# Designing a minibinder against a DUF1707 protein

A surface that mixes greasy and charged side chains poses a chemical problem: a binder gains by burying nonpolar atoms, but pays for each polar group it strips of water and leaves unpaired. The site on this target, a DUF1707 domain-containing protein from Brevibacterium, presented such a mixture across helices, strands and loops. Every structure and outcome here was computed, and none was measured.

Target sequence: MIVSADDQSAEPPEDPALTMRIGYLEREAAVETLRTAAGDSRITLAELDERMELVEAARFPIDLDRALEGIVTELPSARARADAEGRPSRGAAADDLGWSPETREVLHAPWAGLIRRGRWPVRPYLRCEPAGVLLELNFLEVETDLTTIDIDVAARTGTMRVVVPDSWGIDITGLKRSKIAVVTFKANEAAREGHPILRIGGSIGSGVIQALGPTGRQRRRLGM

The binder had 63 residues, with two helices joined by a loop.

Starting binder: MTEKELIKLRKELVEQGQKMMYEYAAKTPGGDVTMQDGSPKEREKYFKTWKKLLKVIEELEKQ

## Q18L/Q36F/Y46F

Binder Q18 grazed target R161, Q36 lay against target E32 and P110, and Y46 against target W111 and V133. The prediction for this mutant was that binding went down. L18 reached target L134, F36 shifted to W111 and A112, and F46 kept the tyrosine's partners. These contacts did not explain the decline.

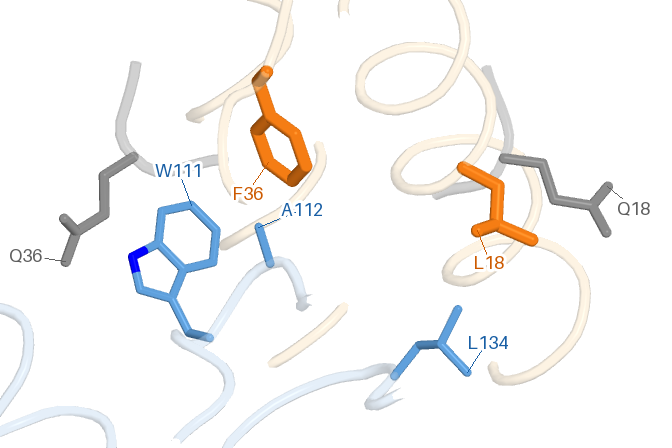
Q36F and Q18L near target W111, A112 and L134, with the old binder laid onto the new pose (old side chains gray, new ones orange, target residues blue). Here and below, any dashes link polar atoms that lie close in one sampled model; the discussion ignores those that don't recur across predictions.

## R10I/G17M/D32Q

Binder R10 hydrogen-bonded to the target backbone at I180 and S206, G17 skimmed target V133, and D32 formed a salt bridge with target R116. This mutant was predicted to weaken binding greatly. It could not be placed reliably, so blaming the lost polar anchors remained an inference.

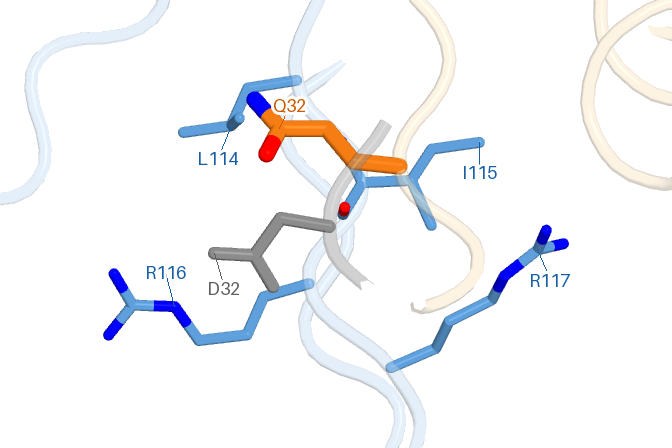
D32Q laid onto the earlier design's pose, beside target L114, I115, R116 and R117.

## F47V/K51M

On the second helix, binder F47 nestled among target R35, L48, M52 and W111, while K51 paired with target D49. With these mutations, the target was expected to be held far more weakly. V47 retained only W111, and M51 found no steady partner. Valine probably underfilled the ring's space, although neither mutation was tested alone.

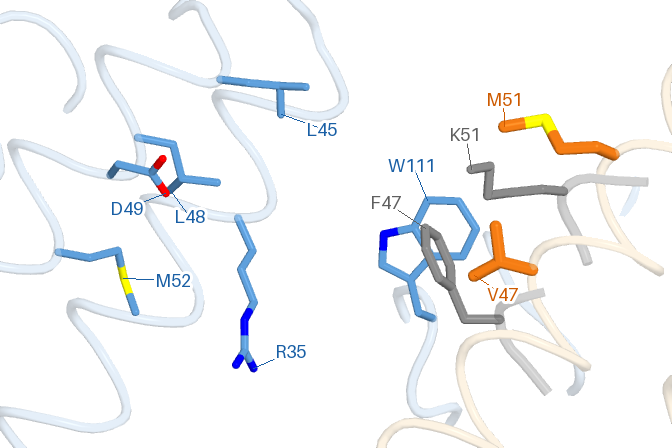
F47V/K51M with target R35, L48, D49, M52 and W111.

## R10E/D32L/Q36G

Binder R10 bonded to the target backbone, D32 paired with target R116, and Q36 rested on target E32 and P110. This mutant's predicted affinity sank far below that of the best design so far. E10 touched target G207 without the hydrogen bonds, and L32 and G36 hardly reached the target. Glutamate cannot donate to backbone carbonyls, nor can leucine form a salt bridge, so both may have contributed.

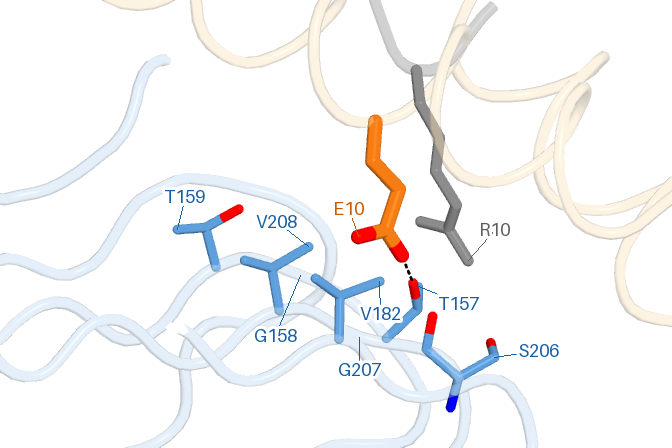
R10E near target V182, S206, G207 and V208.

## Q18Y

Binder Q18, on the first helix, only brushed target R161. The computed verdict on Q18Y was that binding stayed about level, and the starting design was retained. Tyrosine lay against R161, but binder R10 lost its bond to target I180, perhaps offsetting that gain.

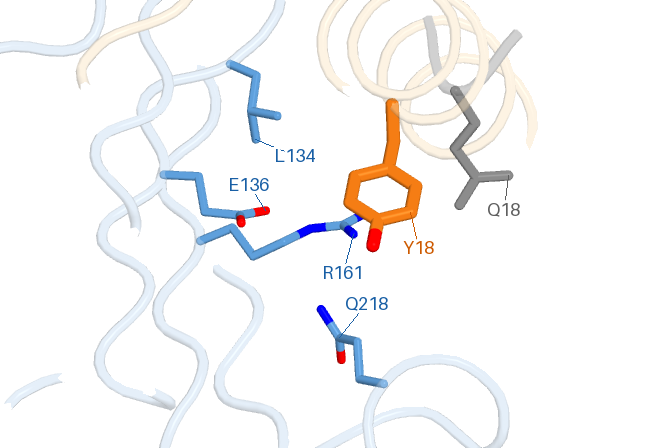
Q18Y with target L134, E136 and R161.

## D32W/V33Y/W50M

Binder D32 paired with target R116, V33 shared a backbone hydrogen bond with target I115, and W50 pressed against target A38, G39 and W111. The calculation predicted much weaker binding. The new aromatics contacted the target strand around I115, but the salt bridge vanished and M50 kept only W111. The added packing apparently could not repay those losses.

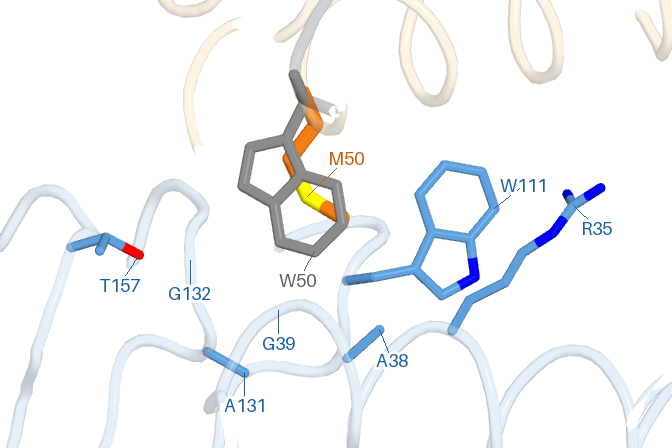
W50M among target A38, G39, W111 and T157.

## E58K

Binder E58, late in the second helix, scarcely reached target L45. With lysine there, the modelled hold on the target was weaker. K58 only grazed target T44 and L45, offering no local explanation, though farther away binder R43 lost its salt bridge to target E28.

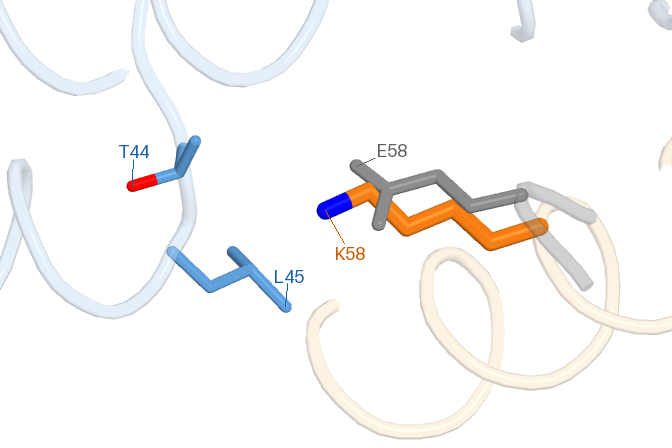
E58K beside target T44 and L45.

## V33Q/W50D

Binder V33 bonded through its backbone to target I115, and W50 covered target A38, G39 and W111. Computed affinity fell far below that of the best design so far. Q33 added a hydrogen bond to target R117, and D50 a salt bridge to target R35. As with W50M, losing the large indole surface was a plausible cost.

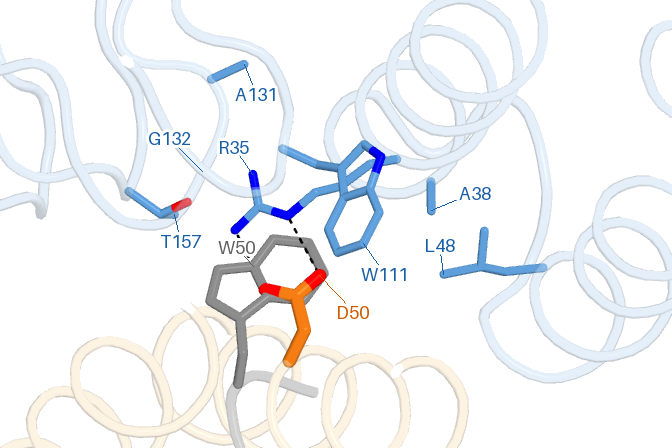
W50D with target R35, A38 and W111.

## T28S/E44D/K51V

Binder T28 and E44 lightly touched target R117 and R35, respectively, and K51 paired with target D49. The prediction was that binding went up, making this the best design so far. D44 formed a salt bridge with R35, S28 still grazed R117, and V51 brushed target L45. Elsewhere, binder Q18 and Y22 engaged target R161 and E136. The shorter acid may have placed its charge better, but no mutation was isolated.

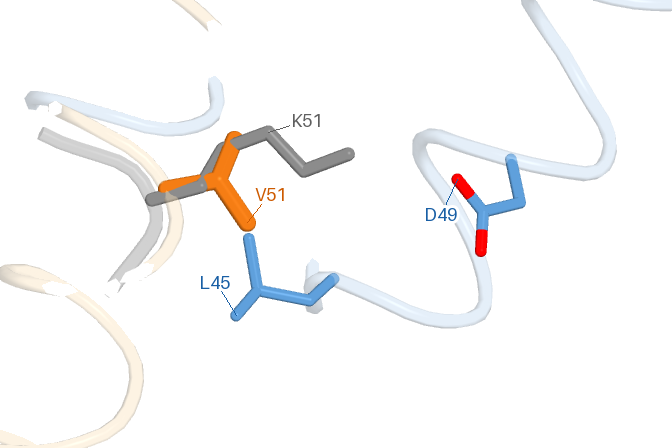
K51V beside target L45 and D49.

## V33M

In the new background, binder V33 bonded to the backbone of target I115 and leaned on R117. V33M was predicted to leave binding essentially unchanged and was not kept. Methionine preserved the bond and added packing against I115, while binder A25 and G31 lost their bonds to target R117, suggesting an even trade.

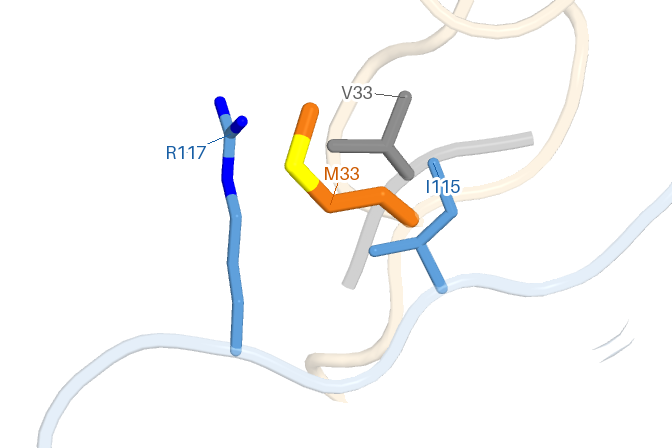
V33M with target I115 and R117.

## Q18F

Binder Q18 now hydrogen-bonded to target R161 and Q210. With phenylalanine in its place, the target was expected to be held more weakly. The ring lay against target L134 and R161 but made neither bond. Tyrosine had probably been tolerated earlier because glutamine had not yet formed them.

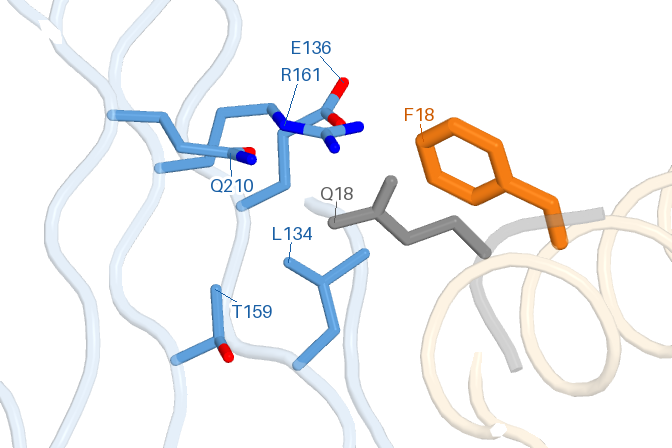
Q18F near target L134, R161 and Q210.

## Q18M

Methionine replaced the same binder glutamine, the partner of target R161 and Q210. Predicted affinity dropped below that of the best design so far. M18 touched the same residues as F18. Since a flexible chain also lost ground, missing hydrogen bonds seemed a likelier cause than ring bulk.

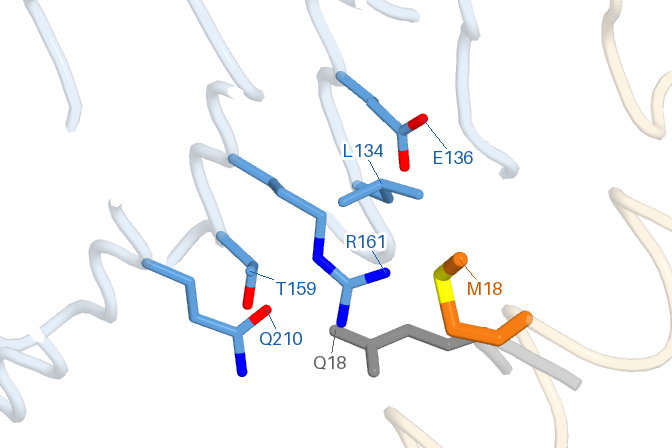
Q18M near target L134, R161 and Q210.

## Q36M

In the binder loop, Q36 rested against target E32. The computed verdict was that binding rose, and Q36M was carried forward. Methionine reached target W111, A112 and V133, probably burying more nonpolar surface. Phenylalanine had approached this patch earlier, but accompanying mutations had obscured its effect.

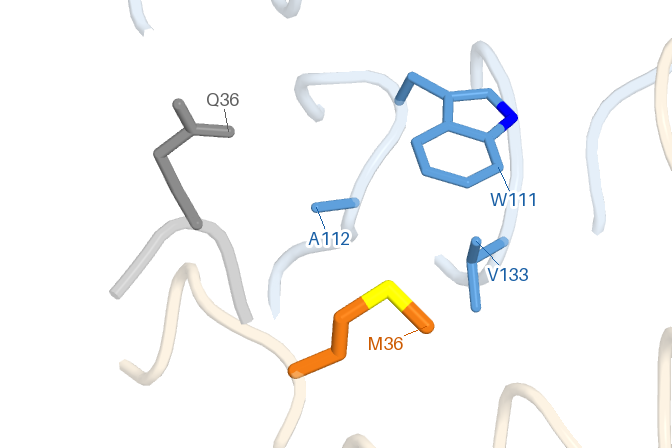
Q36M with target W111, A112 and V133, the old binder laid onto the new pose.

## Y22W

On the first helix, binder Y22 contacted target I115 and hydrogen-bonded to E136 and R161. Y22W was predicted to weaken binding sharply. Tryptophan merely grazed target R217, and binder M21 and G31 also lost contacts. The larger ring, lacking a hydroxyl, presumably suited neither the space nor its polar partners.

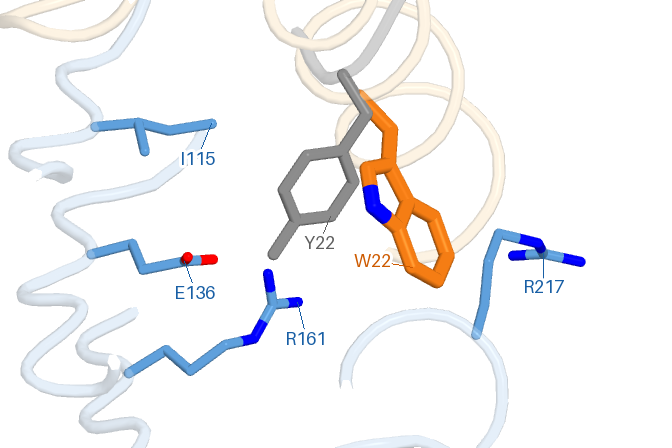
Y22W with target I115, E136, R161 and R217.

## Q18M/V33A/Y46A

Binder Q18 bonded to target R161 and Q210, V33 to the backbone of target I115, and Y46 lay against target W111 and V133. With these mutations, the modelled grip loosened. A33 preserved the backbone bond, but M18 lost its hydrogen bonds and A46 hardly reached W111. Q18M had been unfavorable alone, leaving the alanines' cost uncertain.

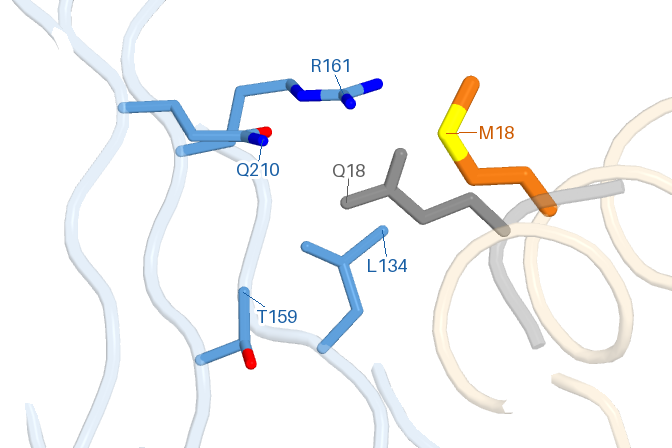
Q18M in the triple mutant, beside target L134, T159, R161 and Q210.

## T34N/Y46F

Binder T34 skimmed target P110, A112, G113 and L114, while Y46 contacted target W111 and V133. Predicted affinity rose above that of the best design so far, and both mutations were kept. N34 settled against target L114, and F46 added target A112 to its partners. Closer packing probably helped, but Y46F had also appeared in a losing mutant and could not be credited alone.

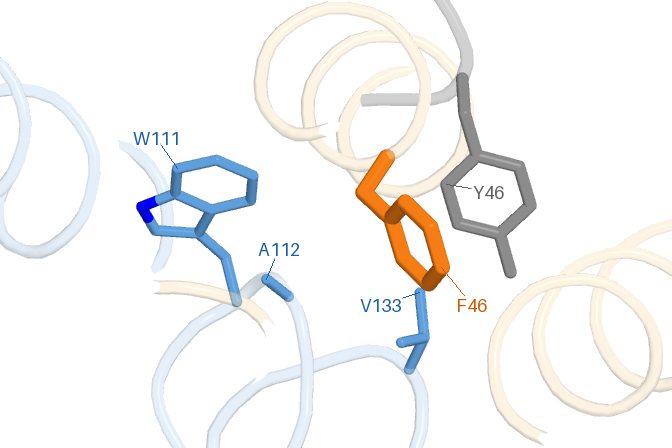
Y46F with target W111, A112 and V133, the old binder laid onto the new pose.

## T28S/T34N/Q36M/E44D/Y46F/K51V together

The best design overall carried these six mutations. It had a confidently modelled interface and was predicted to bind far better than the start.

Final binder: MTEKELIKLRKELVEQGQKMMYEYAAKSPGGDVNMMDGSPKERDKFFKTWVKLLKVIEELEKQ

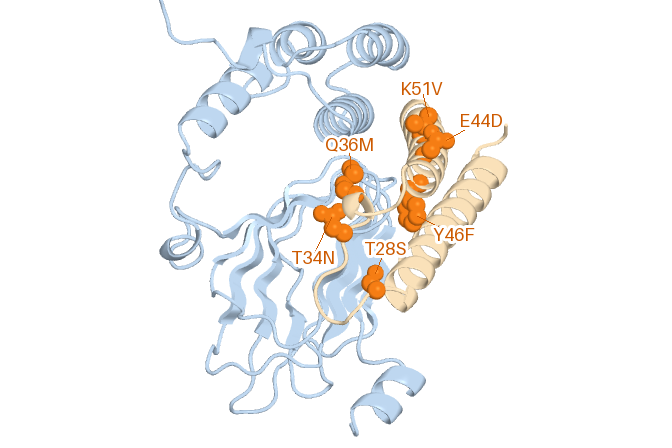
The final complex, with the target pale blue, the binder pale orange and side chains that differ from the start as orange spheres.

## What this target wanted from a binder

The predictions favored a nonpolar cluster around target W111, built from methionine at binder position 36 and aromatic rings at 46, 47 and 50. Binder M21 added packing against target I115 and L134.

Around that cluster, they favored well-matched polar groups. Binder R10 donated hydrogen bonds to the target backbone, Q18 bonded to target R161 and Q210, and Y22 to target E136 and R161. Aspartates at binder positions 32 and 44 paired with target R116 and R35, respectively. Binder position 33 bonded through its backbone and tolerated methionine as well as valine.

Single mutations argued against tryptophan at 22, lysine at 58, and nonpolar replacements for a hydrogen-bonded Q18. Combined mutations argued, less directly, against shrinking F47 or W50 and against replacing R10 or D32. In these models, a new contact seldom made up for losing a well-packed ring or an established hydrogen bond.